Editing a nanobody against a DUF370 domain-containing protein, one residue at a time

The target is a DUF370 domain-containing protein from Eubacteriales, and the binder is a nanobody.

Target sequence: MNIYFYKIKIVWVIDLYLHLGGDEIVNIKDIVAIMDIEKTTLSPLTREFLKMAEEEGFIKTIIDGEIPKSFIVAYKNGMQVIYLSPLSVTTLYRRYKKLEMLRRQAIG
Starting nanobody sequence: QVQLVESGGGLVQAGGSLRLSCAASGRTSSIFVMAWFRQAPGKEREFVAAVSVYGGTEYADSVKGRFTISRDNAKNTVFLQMNSLKPEDTAVYYCAAGKSIVLWDNPERYDYWGQGTQVTVSS

Structure prediction before any mutation:
Amino acid sequence: MNIYFYKIKIVWVIDLYLHLGGDEIVNIKDIVAIMDIEKTTLSPLTREFLKMAEEEGFIKTIIDGEIPKSFIVAYKNGMQVIYLSPLSVTTLYRRYKKLEMLRRQAIG
Amino acid sequence: QVQLVESGGGLVQAGGSLRLSCAASGRTSSIFVMAWFRQAPGKEREFVAAVSVYGGTEYADSVKGRFTISRDNAKNTVFLQMNSLKPEDTAVYYCAAGKSIVLWDNPERYDYWGQGTQVTVSS
């Protein structure tokens, strides 16, 4: 009597969403960068990047009336979106790492 | 709703100095940039200087080295220190405030405006 053990590699496509503040969520696979506004806008290159993004209509402010602390560069379906979040980079990155850890555990 | 009130304009001789102030009141929590524009008779409104809540500044080339924009630590008040004034600086100076984080030099990008204060520089 022969008993097979199949190692079936199950590839799970898991959509995990990072909460950016307010009611805004973004799929972690779409995130390119999470940046501190105050620190990075010390650079003229960052200021020019944000100017061009606003001219092109890519900027989305998450909460009117709150000073943004971070901006998140995302690409979805080849479309760029730049979210202005009241949450700090430290908070967003911590949440991002937790979601990435959960994704890896589900694969593992 | 934001109200902007300018003060500090006046008559000054060429080479002199003036300091303009602009106080913002109302729903100021969404104001990230404040700026000064000026308009001489028969001319379009032109950019002078801007400052953001993050501390960045921009200046028109014609005023660099002579004018300094700053924000009060108590926030919602912006100042324009104008030194080495020239007759061509004569204009009505307008305070503007914007919801964008970008230091725009285009007046169409600003959401709120003051009524202006006259600066006259005599030769």

Every structure and every binding outcome described here was computed by a prediction model; none was measured. Residues are numbered sequentially along each chain as shown.

What happens when a long, positively charged side chain near the end of CDR3 becomes an aromatic one? The edit is R109Y, made in the starting design, which serves as the first reference, meaning the best design so far. Arg109 only grazes the target's helix residue Glu55. The variant is inferior by the score, and the reference stays as it was. Tyr109 still does no more than brush Glu55, while the nanobody's Val102 picks up packing against the target's Leu50. That extra contact does not rescue the prediction. A likely reason is charge: arginine can attract the acidic Glu55 even from a loose contact, and tyrosine cannot.

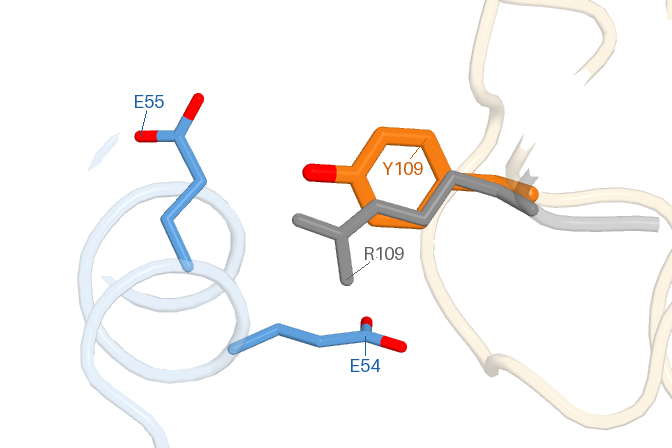
Close-up of R109Y beside the target's Glu54 and Glu55, with the old side chain in gray, the new one in orange and the target's residues in blue. These views use one predicted model apiece and draw its polar contacts as dashes; the text goes by what most predictions agree on, which may be fewer bonds.

Can a small polar residue in CDR3 be swapped for a larger polar one? In the reference, Ser100 hydrogen-bonds to the target's Glu54, on the same helix as Glu55. The edit S100N keeps a side chain capable of hydrogen bonding but makes it bulkier. The variant is predicted to bind far worse, so serine stays. The model no longer settles on a trustworthy placement for the nanobody, which leaves no new contacts to read. Since asparagine is also polar, its extra size is the likelier problem.

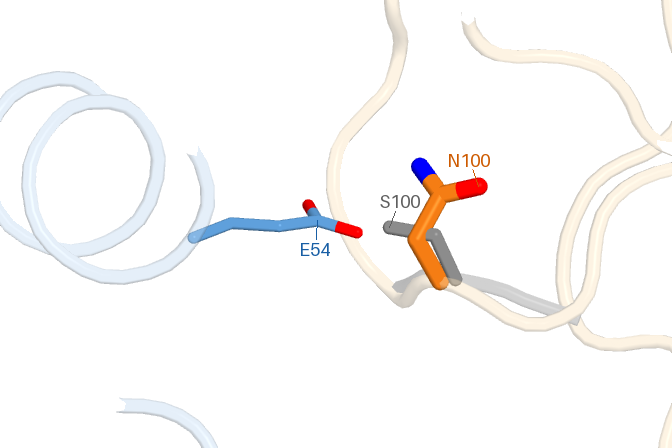
Close-up of S100N and the target's Glu54.

How much rests on the tyrosine in CDR2? Tyr54 packs against the target's Ile37 and Glu38 on a helix and Ile67 in a loop, and its side chain hydrogen-bonds to the backbone of Pro68. The edit Y54N replaces it with a shorter, polar side chain that has no ring. In silico the variant underperforms by a wide margin, and the reference is unchanged. The predicted complex loses its definition, so no replacement contacts can be described. Asparagine can form hydrogen bonds, but it probably offers too little surface to cover what the aromatic ring covered.

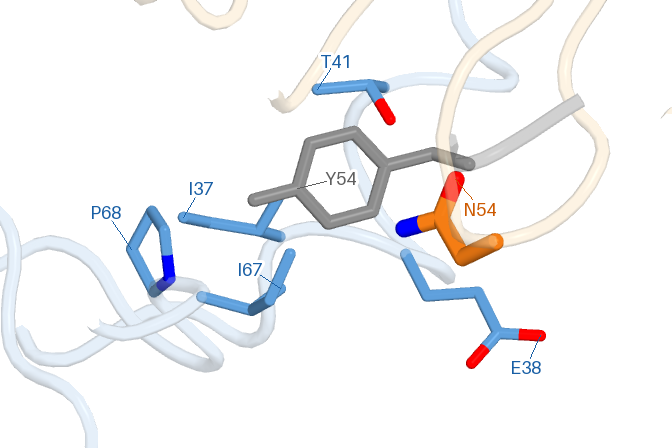
Close-up of Y54N with the target's Ile37, Glu38, Thr41, Ile67 and Pro68.

Would Ser100 do better as a compact hydrophobic residue? The edit S100V removes the hydroxyl that hydrogen-bonds to the target's Glu54 and puts a branched hydrocarbon in its place. The variant is expected to be a much weaker binder, and serine is kept. Again the model finds no pose it can stand behind. Valine cannot hydrogen-bond through its side chain, so an acidic partner such as Glu54 is likely left without a match.

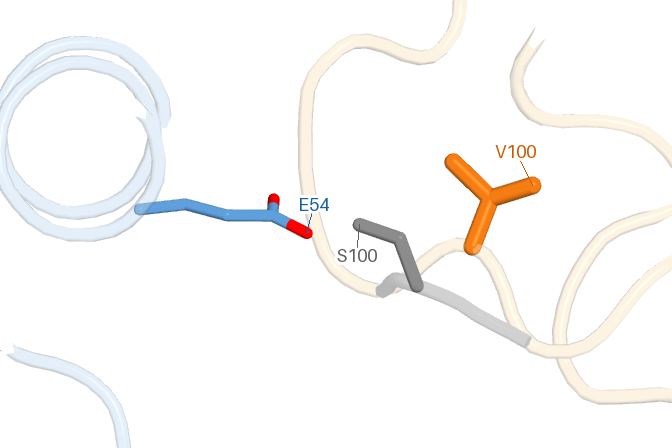
Close-up of S100V and the target's Glu54.

Does the hydroxyl on a CDR1 serine matter? Ser30 lies at the edge of the interface, just touching the target's loop residue Gly65. The edit S30A trims away the hydroxyl and changes little else. By the score, the variant and the reference are about level, so the reference is retained. Ala30 makes the same light contact with Gly65. The hydroxyl had no modelled hydrogen bond to the target here, which fits the lack of any real change.

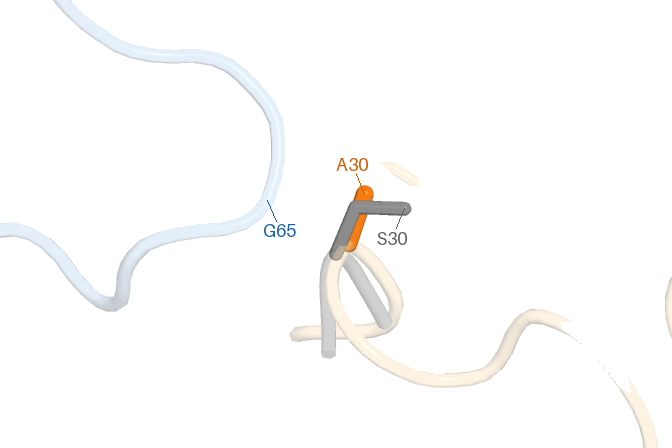
Close-up of S30A and the target's Gly65.

If valine is one hydrophobic option at position 100, what about a larger one? The edit S100I again replaces the serine that hydrogen-bonds to the target's Glu54, this time with isoleucine. The modelled interaction gets far weaker, and the reference does not move. As with the other replacements here, the pose is not reliable enough to interpret. Isoleucine is both bulkier than serine and unable to hydrogen-bond through its side chain, and either could plausibly hurt beside a glutamate.

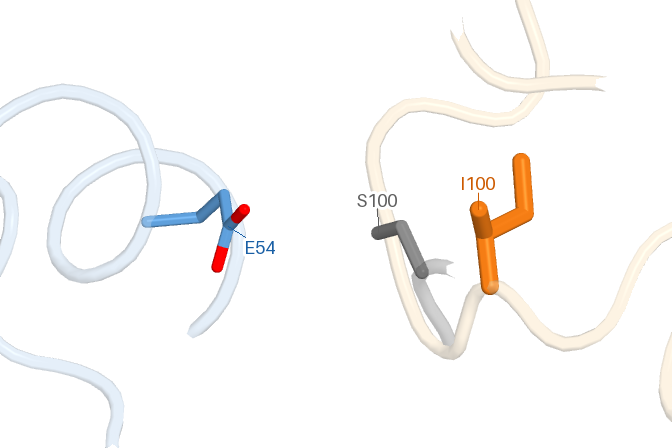
Close-up of S100I and the target's Glu54.

Can an acidic side chain in CDR2 be shortened without consequence? Glu58 lightly touches the target's helix residue Arg47, its opposite in charge. The edit E58D keeps the negative charge but pulls it back by one carbon. The prediction hardly shifts: the variant scores about the same as the reference, which stays in place. Asp58 has no steady contact with the target. The original touch was slight, so there was probably little to lose.

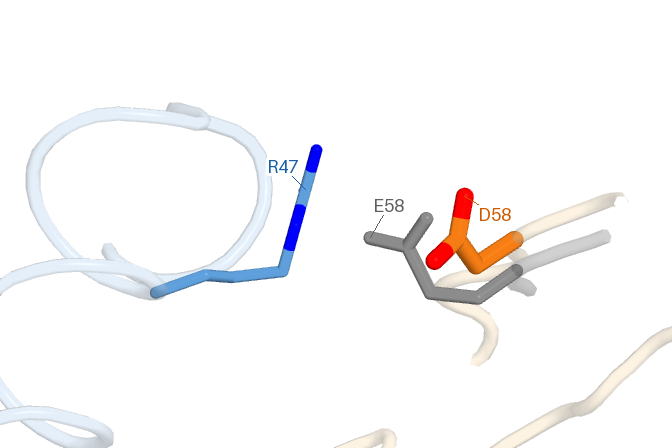
Close-up of E58D and the target's Arg47.

Is plain hydrophobic bulk enough at position 54? The edit Y54L gives up both the ring that packs on the target's Ile37, Glu38 and Ile67 and the hydroxyl that reaches the backbone of Pro68, but leaves a greasy side chain behind. It is predicted to bind far worse, and tyrosine remains. The model cannot place this variant with confidence. Leucine suits the two isoleucines in principle, yet it is smaller than tyrosine and cannot replace the hydrogen bond.

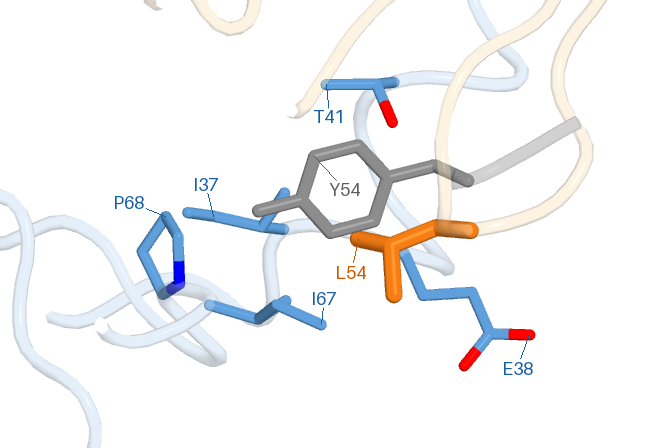
Close-up of Y54L with the target's Ile37, Glu38, Thr41, Ile67 and Pro68.

Might a longer, more flexible hydrophobic residue fill the space better? The edit Y54M tries methionine against the same target residues, Ile37, Glu38, Ile67 and Pro68. The variant is inferior by the score, and heavily so; the reference is left alone. There is no dependable pose here either. Methionine has reach, but like leucine it lacks both an aromatic ring and a hydroxyl, and that shared lack is the simplest explanation.

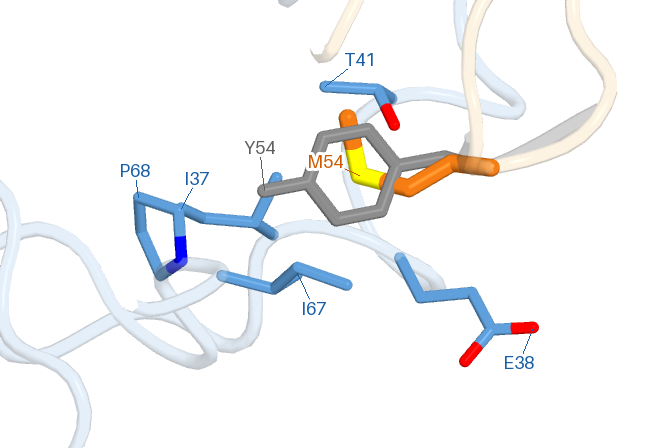
Close-up of Y54M, with the variant laid onto the earlier design's pose, and the target's Ile37, Glu38, Thr41, Ile67 and Pro68.

What if a CDR3 residue that makes no steady contact is given a long, charged side chain? Asn106 is such a residue. The edit N106R swaps its short, neutral side chain for a positive one. This variant outperforms the reference in silico by a large margin and becomes the new reference, so Arg106 is carried forward. Arg106 forms a salt bridge with the target's Glu55. Opposite charges meeting where nothing steady existed before offer a natural reason for the predicted gain.

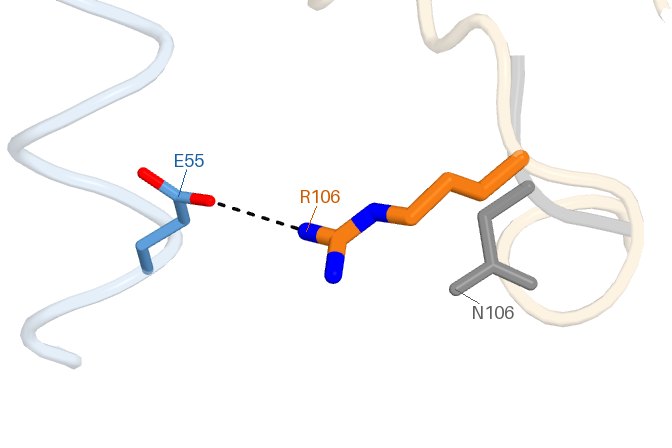
Close-up of N106R and the target's Glu55.

With Arg106 in place, does CDR1 need its aromatic residue? Phe32 packs on the target's loop residues Glu66, Ile67 and Pro68. The edit F32L keeps the side chain hydrophobic but removes the ring. The variant is expected to be a weaker binder, so phenylalanine stays. Leu32 still packs on Ile67 and Pro68 but no longer on Glu66. Elsewhere, Trp104 loses its packing on the target's Lys51 and Glu55, and Val102 loses its packing on Glu54. There are gains too: Lys99 forms a salt bridge with the target's Asp64, and the backbones of Ile101 and Val102 hydrogen-bond to Glu54. On balance, the smaller side chain seems to cover the loop less well.

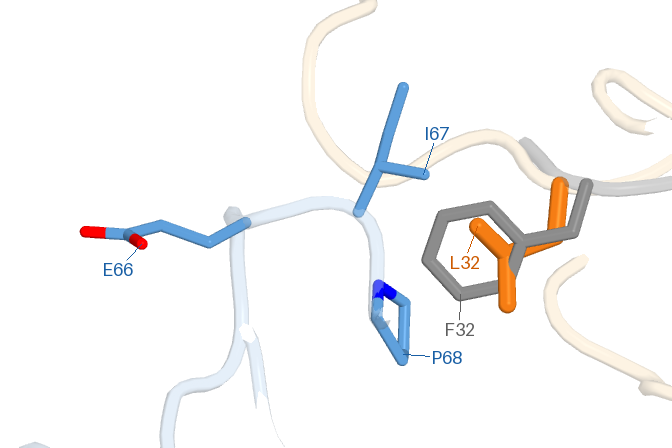
Close-up of F32L with the target's Glu66, Ile67 and Pro68.

Could position 54 work with a hydroxyl but almost no bulk? The edit Y54S offers exactly that, in place of the tyrosine that packs on the target's Ile37, Glu38 and Ile67 and hydrogen-bonds to the backbone of Pro68. The modelled interaction gets much weaker, and the reference is unchanged. No credible pose emerges for the variant. Serine is polar but tiny, so it probably cannot supply the surface that the ring provided.

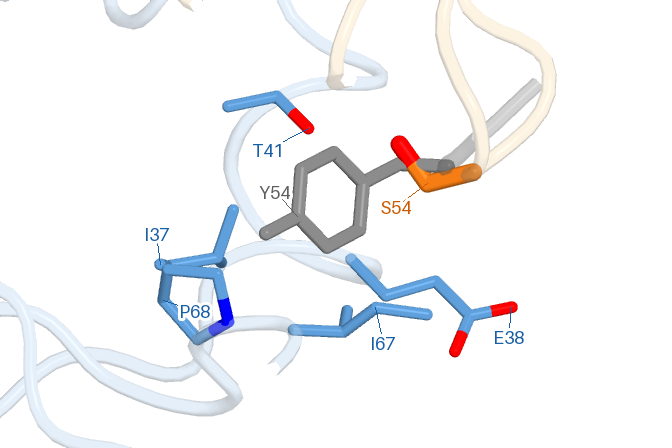
Close-up of Y54S, with the variant laid onto the earlier design's pose, and the target's Ile37, Glu38, Thr41, Ile67 and Pro68.

And what does adding a hydroxyl to the CDR1 ring do? The edit F32Y keeps the aromatic character of Phe32, which packs on the target's Glu66, Ile67 and Pro68, and adds a polar group. The result is close to a tie by the score, and the reference is kept. Tyr32 still packs on Ile67 and Pro68, and its side chain now hydrogen-bonds to the backbone of Glu66. Ser30 also gains a hydrogen bond to the target's Asp64, and Ile101 packs on Ile37. These additions look favorable, and the contacts do not explain why the prediction fails to improve.

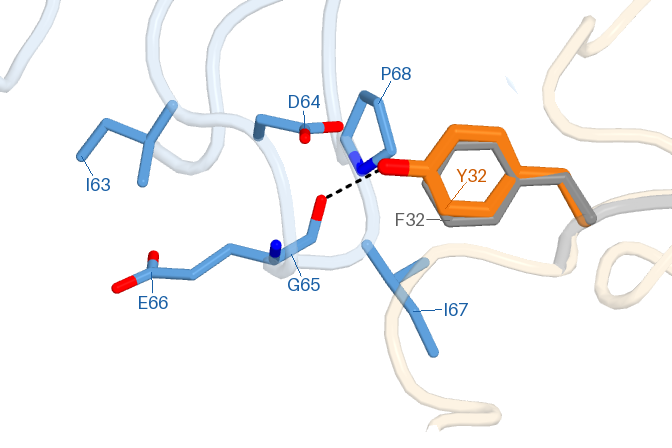
Close-up of F32Y with the target's Ile63, Asp64, Gly65, Glu66, Ile67 and Pro68.

The reverse question can be asked of Tyr54: what if the ring stays and only the hydroxyl goes? The edit Y54F does this, removing the group that hydrogen-bonds to the backbone of the target's Pro68. The variant is predicted to bind far worse, and tyrosine holds its place. Here the pose can be read: Phe54 packs on Ile37, Glu38, Ile67 and also Pro68. With the packing intact, the missing hydrogen bond is the most direct explanation for the loss.

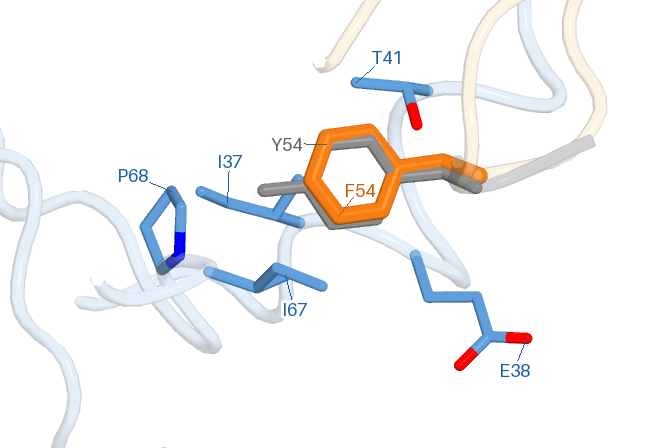
Close-up of Y54F with the target's Ile37, Glu38, Thr41, Ile67 and Pro68.

Can a bare CDR2 position be put to use? Gly56 has no side chain and no steady contact with the target. The edit G56N adds a short polar side chain. The variant is superior by the score, and it becomes the reference, now carrying both Arg106 and Asn56. Asn56 hydrogen-bonds to the target's Thr41 and packs on Arg47. Nearby, Glu58 trades its salt bridge with Arg47 for one with Lys51. Ile101 packs on Pro68 and the backbone of Leu103 hydrogen-bonds to Lys51, while Val102 stops packing on Glu54. A polar side chain meeting the polar Thr41 is a plausible source of the predicted gain.

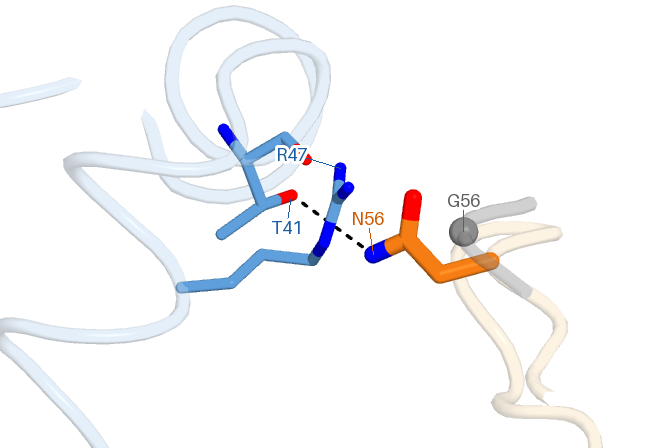
Close-up of G56N with the target's Thr41 and Arg47.

Does an edit matter if the residue never meets the target? Ser52, also in CDR2, has no steady contact in the reference. The edit S52N makes it larger while keeping it polar. The variant is expected to be a stronger binder and replaces the reference, which now holds Arg106, Asn56 and Asn52. Yet Asn52 makes no steady contact either. What changes is elsewhere: Ile101 packs on the target's Ile37 and Val102 packs on Glu54 again, while Val102 loses Leu50, Glu58 loses its salt bridge with Lys51, and Leu103 loses its backbone hydrogen bond to Lys51. This mix of gains and losses does not clearly explain the improvement; an indirect effect on the loops is possible.

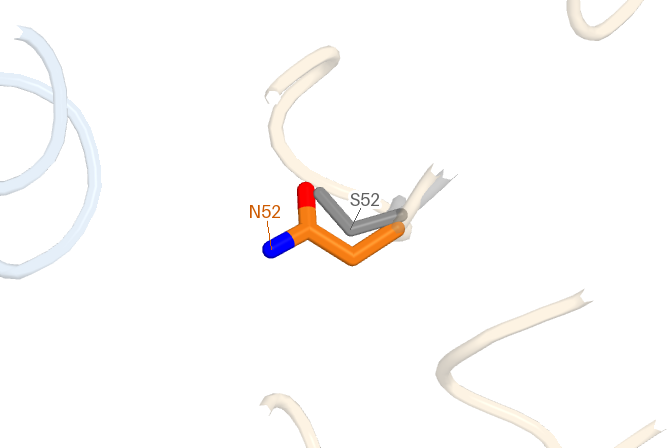
Close-up of S52N, where no target residue is close enough to be drawn.

With the reference changed, what would a negative charge do at position 54? Tyr54 now packs on the target's Ile37, Glu38, Ile67 and Pro68, and still hydrogen-bonds to the backbone of Pro68. The edit Y54E replaces it with an acid. In silico the variant falls far behind, and the reference stands. The model gives no pose worth interpreting. Glutamate has no ring, and its charge is a poor match for a patch that includes two isoleucines and the target's own acidic Glu38.

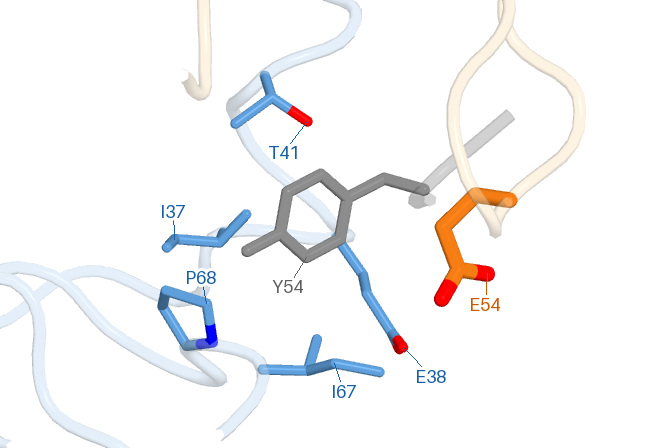
Close-up of Y54E with the target's Ile37, Glu38, Thr41, Ile67 and Pro68.

Does asparagine at position 54 fare differently now that Asn52, Asn56 and Arg106 surround the interface? The edit Y54N is the same one tried on the starting design, made this time against a Tyr54 that also packs on Pro68. The modelled interaction again becomes far weaker, and tyrosine stays. Once more there is no pose to rely on. The three carried edits do not make up for the loss, which fits the idea that a small polar side chain cannot do the work of tyrosine's ring and hydroxyl together.

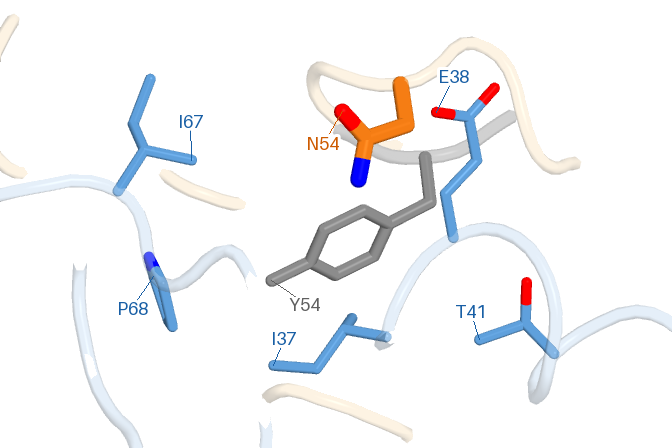
Close-up of Y54N, made in the later reference, with the target's Ile37, Glu38, Thr41, Ile67 and Pro68.

The best design overall is therefore the starting nanobody with N106R, G56N and S52N, and it is predicted to bind far better than the start.

Final nanobody sequence: QVQLVESGGGLVQAGGSLRLSCAASGRTSSIFVMAWFRQAPGKEREFVAAVNVYGNTEYADSVKGRFTISRDNAKNTVFLQMNSLKPEDTAVYYCAAGKSIVLWDRPERYDYWGQGTQVTVSS

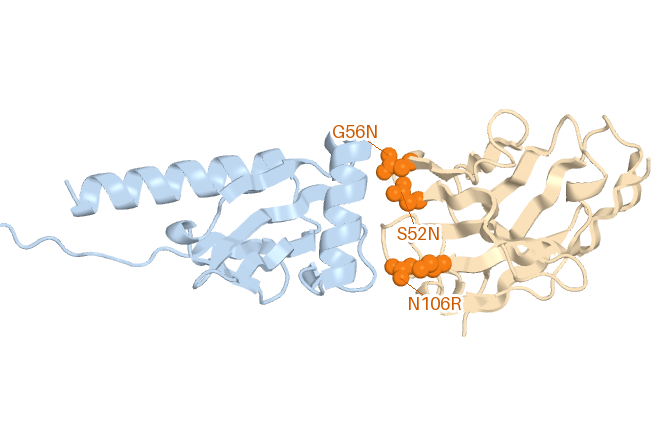
The whole final complex, with the target in pale blue, the binder in pale orange and the side chains that differ from the start shown as orange spheres.

What, then, does this target want from a binder? The predictions favor, above all, a tyrosine at position 54. Its ring lies against the target's Ile37, Glu38, Ile67 and Pro68, and its hydroxyl bonds to the backbone of Pro68. Phenylalanine keeps the ring and still falls far short; leucine, methionine, serine, asparagine and glutamate lack the ring and do no better.

Position 100 calls for something small and polar beside Glu54. Serine fits, while asparagine, valine and isoleucine are all predicted to be much worse. Position 32 favors an aromatic residue against the loop at Glu66 to Pro68: phenylalanine and tyrosine score alike, and leucine scores lower.

The acidic end of the target's helix, Glu54 and Glu55, appears to reward positive charge. Arg106 brings a salt bridge and a large predicted gain, and removing Arg109 costs something even though its contact is loose. At position 56, asparagine makes use of Thr41 and Arg47 where glycine offered nothing. Asparagine at 52 also helps by the score, but for reasons the contacts leave open.

Ile101, Val102 and Trp104 fill out the modelled interface, packing on Ile37, Pro68, Leu84, Lys51, Glu54 and Glu55 between them. They were never varied, so their importance is inferred from contacts alone. Positions 30 and 58 looked tolerant of small changes in the starting design, but they were not retested in the final one, where Ser30 hydrogen-bonds to the backbone of Gly65 and Glu58 forms a salt bridge with Arg47.

The predictions advise against trimming or charging position 54, enlarging position 100, or giving up positive charge near Glu55.